The target is a Spo0A C-terminal domain-containing protein from Oscillospiraceae.

Target sequence: MVAVNHKKGVIVVTDIYDILSRLGVVRKYLGRDYLAYSIRITLQNENYFFLVTKCLYPDVASHFNTNWKRVERDIRTAVKAAWKSNRAYLEELACRPLNDPPKPIEFIDIIVTYLIREKAAAPCWKARAE

Starting nanobody, numbered sequentially along the chain: QVQLQESGGGTVQPGGSLKLSCSAAPELTFYDFVDGWFRQAPGQEREFVAGIRWKSGRTYYADSVKGRFTISRDNAMNAVYLQMNSVKAEDTAVYYCAARVGALFSEDADFYDYWGQGTQVTVSS

Predicted structure:
């Protein structure tokens, strides 16, 4: 449930693009819109939390009239850019250190989980660091 | 450090039942994580069996075990269980508990960062 947003859908979409821009995933990356849509539909439907390669990427590809291999490839390129551009911010969103660039699905999960946490006004699960 | 410990393995007759347990470290329960069970028979790669999202209780099962195995959790005990019913010879394997911080499932073992040591299940008459 997106219980924290007071206008369903509108604030979340704006937050997603702001996060992507701060990570350096700017308009030149084809994966930017694929990522934004992936995050949005995952927030709206918990079934996408399940079997991302079987369900999420094909549905994203259908939405953008392309194929799932291109979706995955372009997301991977954007994720590598984010890692290179602002690893520190990505680790802040994840609430943990990251040793390697995340896989595309891990990147989506990081942002989805962050947005859920923000809306619930919940702290990170960093109890082990406290 | 996150630690996972499996228990409950052993020998069981075909058609019988066995219950596996996985103890999760307390820090995994603060927000959300996914626990999964994988298994590995000799000479084969690890194969996904079942998964549960801790916070929501949502479950997922491999087709080969649907209707026979049930994954569940106990919030008070910080434990995840795999109830194995109507077991078959092909269920013989080392069963591993796995976990990842976050909300997303995958059948890909590389998706999971934390692993237990494994517990042997042998189905024999």
């Amino acid at each position: 449930m997106v219980a924290v947003n007071h206008k369903k859908g509108v604030i979340v979409v704006t937050d997603i693009y702001d996060i992507l821009s701060r990570l350096g995933v700017v308009r030149k990356y084809l994966g930017r819109d694929y990522l934004a849509y992936s995050i949005r539909i995952t927030l709206q439907n918990e079934n996408y939390f399940f079997l991302v390669t079987k369900c999420l990427y094909p549905d994203v590809a259908s939405h953008f009239n392309t194929n799932w291999k291109r979706v995955e490839r372009d997301i991977r390129t954007a994720v590598k850019a984010a890692w290179k551009s602002n690893r520190a911010y990505l680790e802040e969103l994840a609430c943990r250190p990251l040793n390697d660039p995340p896989k595309p699905i891990e990147f989506i999960d990081i942002i989805v989980t962050y947005l859920i946490r923000e809306k619930a006004a919940a702290p990170c699960w960093k109890a082990r660091a406290e | 450090q996150v630690q996972l410990q499996e228990s409950g393995g052993g020998t069981v007759q075909p058609g019988g039942s066995l219950k596996l347990s996985c103890s999760a470290a307390p820090e995994l329960t603060f927000y959300d994580f996914v626990d999964g069970w994988f298994r590995q028979a000799p000479g084969q790669e690890r194969e996904f069996v079942a998964g549960i999202r801790w916070k929501s209780g949502r479950t997922y099962y491999a087709d080969s075990v649907k209707g026979r195995f049930t994954i569940s959790r106990d919030n008070a005990m910080n434990a995840v269980y795999l109830q194995m019913n109507s077991v078959k010879a092909e269920d013989t394997a080392v069963y591993y508990c796995a976990a990842r911080v976050g909300a997303l499932f995958s059948e890909d073992a590389d998706f999971y960062d934390y692993w237990g040591q494994g517990t042997q299940v042998t189905v024999s008459s």

All structures and binding outcomes here are computed, and none has been checked by experiment.

## Tyr31 in CDR1

How does the binder's Tyr31Ser variant stack up against the starting design? Behind it, in predicted binding. Serine replaces an aromatic ring with a small polar group, but neither version has a reliable placement on the target, so contacts cannot explain the drop.

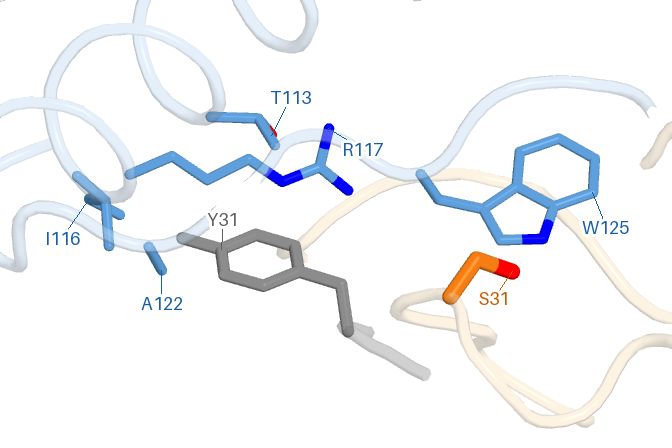
Tyr31Ser near target Ile116, Arg117 and Trp125, with the old side chain gray, the new one orange and target residues blue. Only one of the repeated predictions is pictured each time, with dashes for its possible hydrogen bonds; some don't hold up in repeat predictions, and the text doesn't count them.

## Across CDR2 and CDR3

Which way do Ser56Arg and Tyr60Asn in CDR2, with Leu104Tyr and Asp110Asn in CDR3, move binding? Downward, the prediction says. The binding position remains uncertain, and no single change can be blamed. The starting sequence stays as the working design.

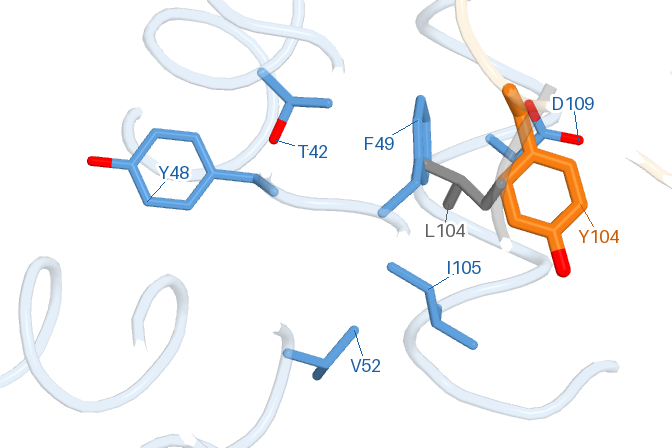
Leu104Tyr beside target Phe49, Val52 and Ile105.

## Ala103 in CDR3

Would Ala103Val make the binder better? Probably, yes: predicted binding improves, and the nanobody now takes up a well-defined position. Val103 rests against the target's Phe49 and Ile116, while its backbone hydrogen-bonds to target Asp109 and Thr113. Valine's extra methyl groups plausibly fill hydrophobic space that alanine cannot reach. The change joins the working design.

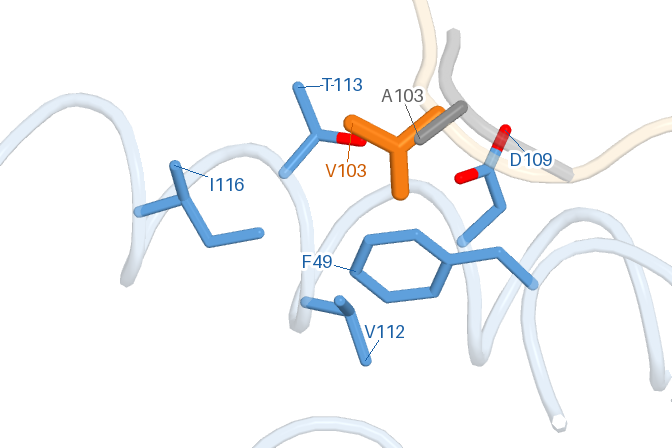
Ala103Val among target Phe49, Asp109, Thr113 and Ile116.

## Arg58 and residues 102 to 104

What's the verdict on Arg58Ser, Gly102Pro, Val103Pro and Leu104Phe? Unfavorable, with much weaker predicted binding and no dependable placement. In the working design, Arg58 lies against target Phe50, and the backbones of Val103 and Leu104 both hydrogen-bond to target Asp109. Proline restricts the backbone and has no amide hydrogen to donate, so it may disrupt this arrangement, though the trial does not isolate it.

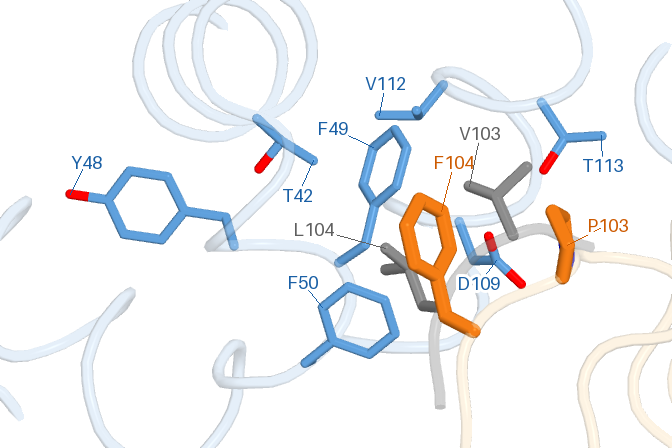
Leu104Phe and Val103Pro, laid onto the earlier design's pose, near target Phe49, Asp109 and Thr113.

## Changes in all three loops

Do Tyr31Phe, Arg53Thr, Arg58Leu and Leu104Ser hurt binding? Yes, badly, according to the model, which can no longer settle on a binding position. Beforehand, the binder's Arg53 and Arg58 in CDR2 lean on target Phe49 and Phe50, and Leu104 meets target Phe49, Val52 and Asp109. Shortening all three may strip too much cover from this largely hydrophobic patch.

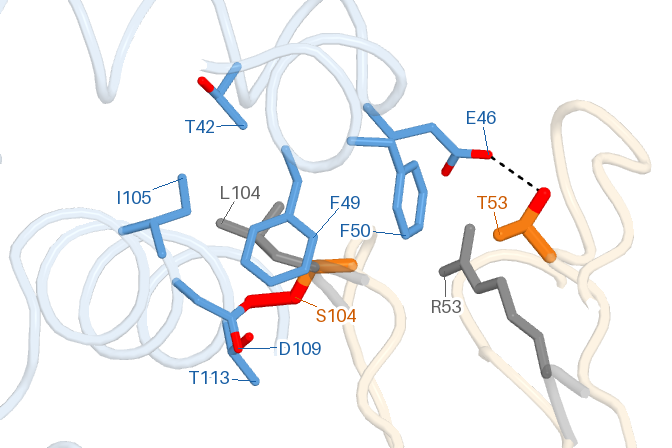
Leu104Ser and Arg53Thr near target Glu46, Phe49 and Phe50.

## Early CDR1 and Leu104

What do Pro26Val, Glu27Thr, Phe30Met and Leu104Tyr do to affinity? Predicted affinity falls sharply, and the placement becomes uncertain. In the working design, Pro26 has no lasting contact, Glu27 lies against target Arg128, and Phe30 only grazes target Cys124, Trp125 and Lys126. Tyrosine at 104 may bring its hydroxyl into unwelcoming nonpolar surroundings, but the CDR1 changes could also be responsible.

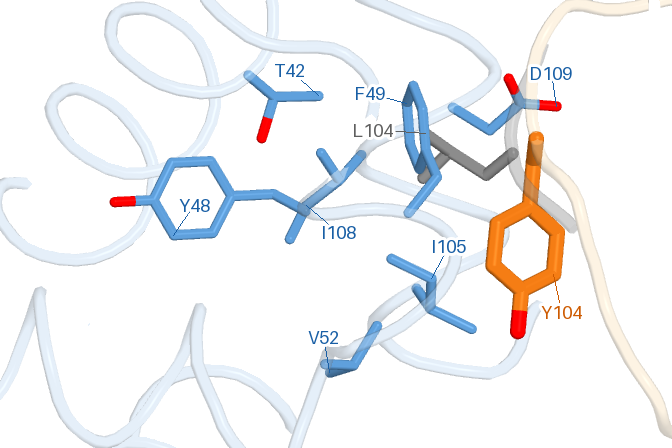
Leu104Tyr near target Thr42, Phe49, Val52 and Ile108.

## Glu27 and CDR3

How does a variant with Glu27Asp, Arg100Leu, Leu104Ile and Phe111Ile compare with the working design? Far behind it in the prediction, with no clear binding position. The binder's Arg100 sits close to the like-charged target Arg96, but also forms a salt bridge with target Asp109, which leucine cannot do. Phe111 normally lies against target Ile105 and Glu106. Losing the salt bridge and that ring may outweigh any relief from repulsion.

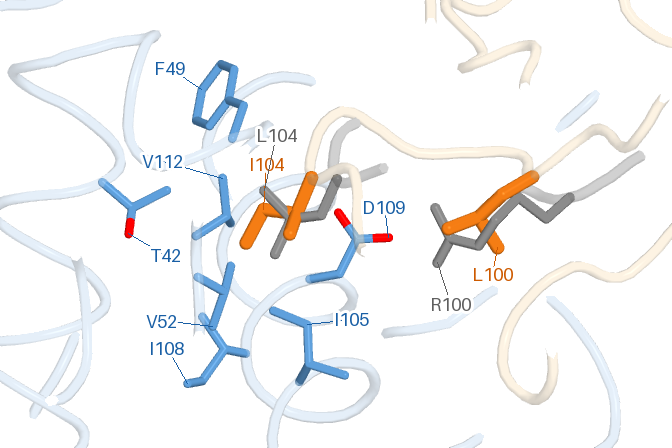
Leu104Ile and Arg100Leu near target Phe49, Ile105 and Asp109.

## Methionine at 31

In what direction, if any, does Tyr31Met move binding? Downward, as modeled. Tyr31 rests on target Arg117 and Ala122, whereas the methionine variant has no reliable placement. With serine also falling short here, a broad, rigid ring seems to suit this spot better than a small or flexible side chain.

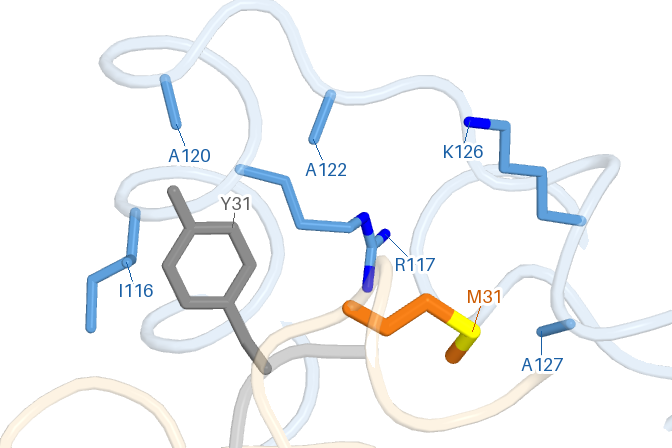
Tyr31Met near target Ile116, Arg117 and Ala122.

## Tryptophan at 104

Would Leu104Trp make the binder better? Probably not; predicted binding looks far worse. Leucine fits against target Phe49, Val52 and Asp109, but with tryptophan the binding position is no longer well defined. Since this is the only change, a reasonable inference is that the double ring is too bulky for the site.

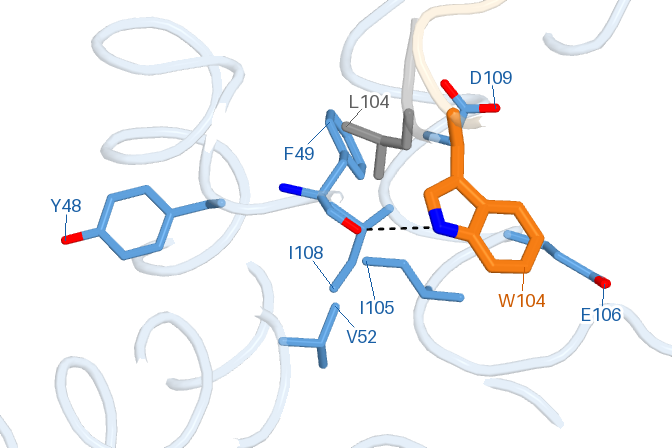
Leu104Trp among target Phe49, Val52, Ile105 and Asp109.

## Positions 29, 58, 101 and 111

What's the verdict on Thr29Ile, Arg58Ser, Val101Gln and Phe111Ser? Unfavorable, with weaker predicted binding and an uncertain placement. The binder's Thr29 hydrogen-bonds to the backbone of target Lys126, which isoleucine's side chain cannot do. The two serines also remove bulk that covers target Phe50, Ile105 and Glu106. Any of these losses could contribute.

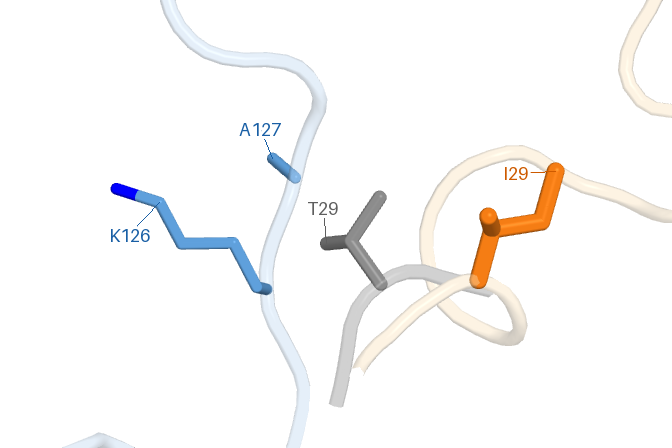
Thr29Ile, laid onto the earlier design's pose, beside target Lys126 and Ala127.

## Positions 30, 58, 103 and 104

Do Phe30Tyr, Arg58Val, Val103His and Leu104Lys hurt binding? Yes, the predicted loss is large, and no convincing placement remains. Val103 and Leu104 both press against target Phe49. Putting a polar ring and a positive charge there probably suits the surface poorly, even with target Asp109 nearby, though the other changes may share the blame.

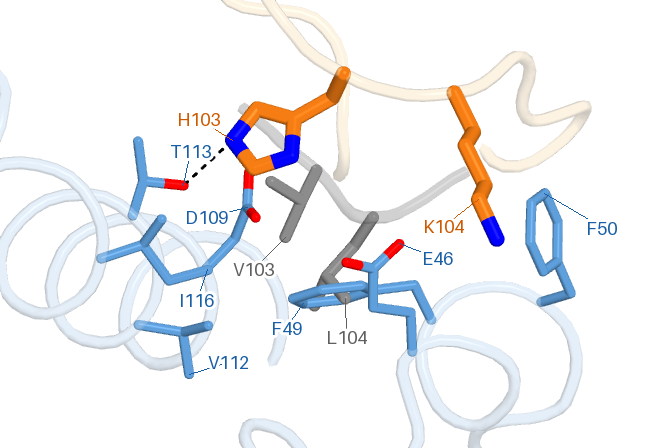
Val103His and Leu104Lys near target Phe49, Asp109 and Ile116.

## Pro26 and Leu104

How do Pro26Thr and Leu104Ile affect affinity? They have no discernible effect on the prediction. Thr26 just brushes target Arg128. Ile104 keeps leucine's contacts and adds target Ile105 and Ile108, but the binder's Val103 loses its backbone hydrogen bond to target Thr113. Gains and losses may cancel, and the working design stays unchanged. Isoleucine's tolerance here suggests that the earlier drop alongside Arg100Leu owes more to the accompanying changes.

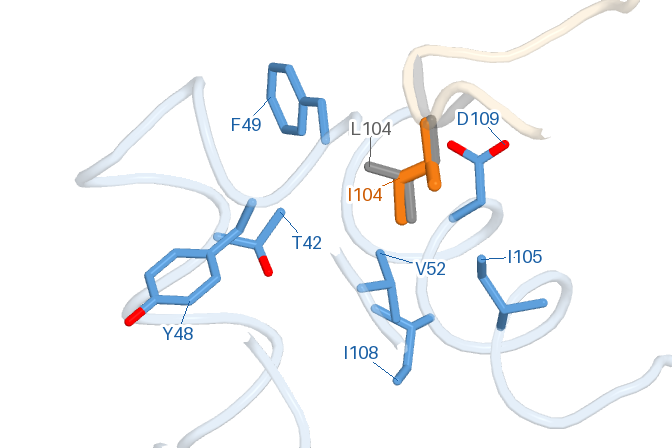
Leu104Ile among target Phe49, Val52, Ile105 and Ile108.

## Arg53 and Phe105

How does the Arg53Leu, Phe105Trp variant stack up against the working design? Behind it in computed binding, with its placement in doubt. Both original residues meet target Phe49, Arg53 by packing and Phe105 through a backbone-to-backbone hydrogen bond. A bulkier tryptophan might disturb that close approach, but this trial cannot separate the two changes.

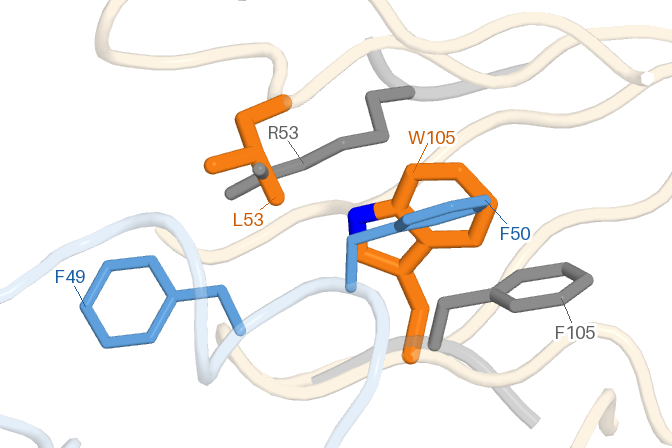
Phe105Trp and Arg53Leu beside target Phe49 and Phe50.

## Thr29 and Tyr31

Which way do Thr29Val and Tyr31Ile move binding? Steeply downward in the model, leaving no settled binding position. Valine resembles threonine in shape but lacks the hydroxyl to bond with target Lys126's backbone. Isoleucine removes the ring that rests on target Arg117 and Ala122. Together they may loosen CDR1's hold on the target's C-terminal stretch.

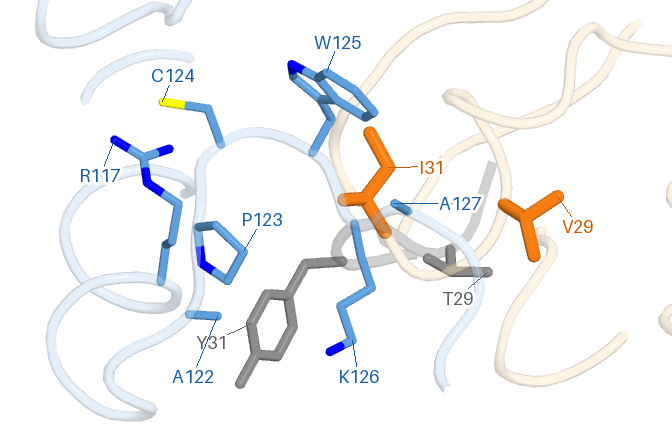
Tyr31Ile and Thr29Val, laid onto the earlier design's pose, near target Arg117, Ala122 and Lys126.

## Leu104 and Phe105

Would Leu104Phe and Phe105Leu make the binder better? Probably, yes, and by a wide predicted margin. Phe104 retains leucine's contacts, including the backbone hydrogen bond to target Asp109, and also reaches target Thr42, Ile105 and Ile108. Leu105 keeps the backbone bond to target Phe49 and adds packing against Phe50. Elsewhere, the binder's Val101 settles against target Arg96, while its Asp108 loses a salt bridge to target Lys103.

A single ring seems to fill the site at 104 without tryptophan's excess bulk. Leu104Phe also appeared in the much weaker proline variant, so context matters, and the credit here belongs to the pair. Both changes enter the working design.

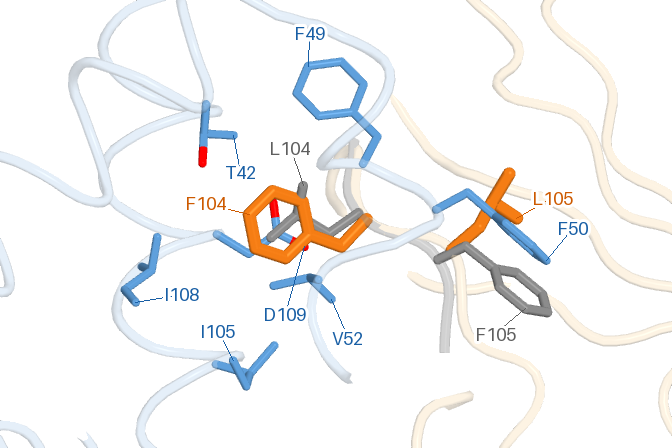
Leu104Phe and Phe105Leu near target Thr42, Phe49, Phe50 and Ile108.

## Positions 32, 53, 55 and 102

What's the verdict on Asp32Ile, Arg53Leu, Lys55Arg and Gly102Asn? Favorable: predicted binding improves greatly, and the nanobody shifts on the target. Gly102 only skims target Asp109 and Thr113, whereas Asn102 lies against both and hydrogen-bonds to target Arg96 and Thr113. Leu53 gives up arginine's salt bridge to target Glu46 but rests against Glu46, Phe49 and Phe50. Positions 32 and 55 make no lasting contact before or after.

With the shift, the binder's Glu27 and Leu28 meet target Trp125, and Tyr31 trades target Ala122 for Pro123. Val101 loses its packing on target Arg96, and Phe104 its packing on target Val52. The new hydrogen bonds and hydrophobic cover plausibly drive the gain, but no change is isolated, and Arg53Leu fared poorly when paired with Phe105Trp. All four are kept.

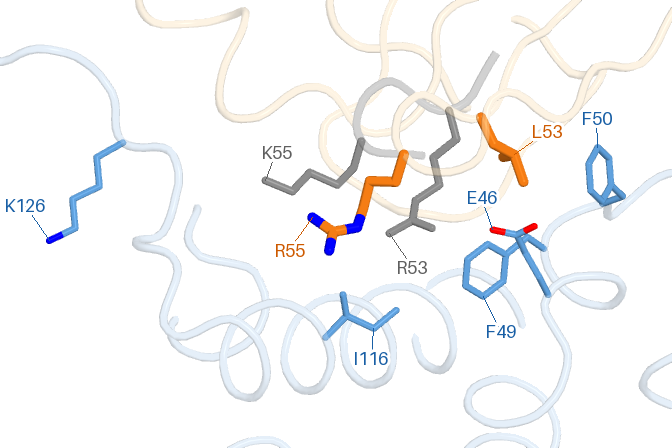
Arg53Leu and Lys55Arg with target Glu46, Phe49 and Phe50.

## What the target wants

The best design combines Asp32Ile, Arg53Leu, Lys55Arg, Gly102Asn, Ala103Val, Leu104Phe and Phe105Leu. Its predicted binding is far better than the start's, with a confidently modeled interface.

Final sequence: QVQLQESGGGTVQPGGSLKLSCSAAPELTFYIFVDGWFRQAPGQEREFVAGILWRSGRTYYADSVKGRFTISRDNAMNAVYLQMNSVKAEDTAVYYCAARVNVFLSEDADFYDYWGQGTQVTVSS

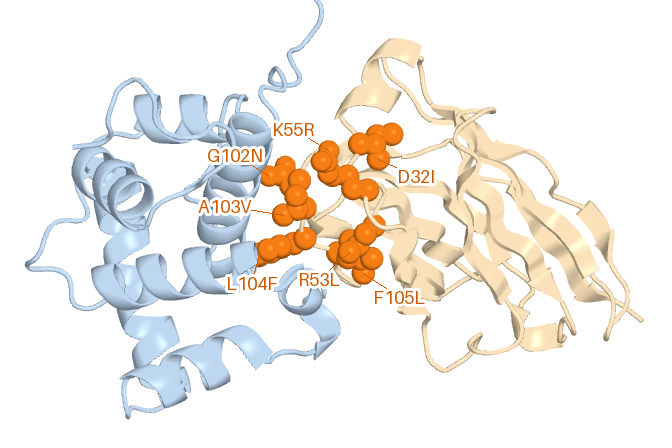
The final complex, with the target pale blue, the binder pale orange and side chains that differ from the start as orange spheres.

The predictions favor a hydrophobic CDR3 core against the target's Phe49 and the helix running from Ile105 to Arg117: valine at binder position 103, phenylalanine at 104 paired with leucine at 105, and Phe111 alongside. Backbone hydrogen bonds to target Phe49, Leu51, Asp109 and Thr113 appear to secure this loop. Beside it, they favor polar partners, with Arg100 pairing with target Asp109 and Asn102 bonding to target Arg96 and Thr113.

In CDR2, the favored design covers target Phe50 with Leu53, Arg58 and Tyr60, while Ser56 and Arg58 engage target Glu46. In CDR1, it keeps tyrosine at 31 against target Pro123 to Trp125, with Phe33 on the target helix.

The clearest things to avoid are tryptophan at 104 and serine or methionine at 31. The predictions also lean against prolines at 102 and 103, polar or charged side chains at 103 and 104, and replacing Thr29, Arg58, Arg100 or Phe111, though that evidence comes only from combined changes.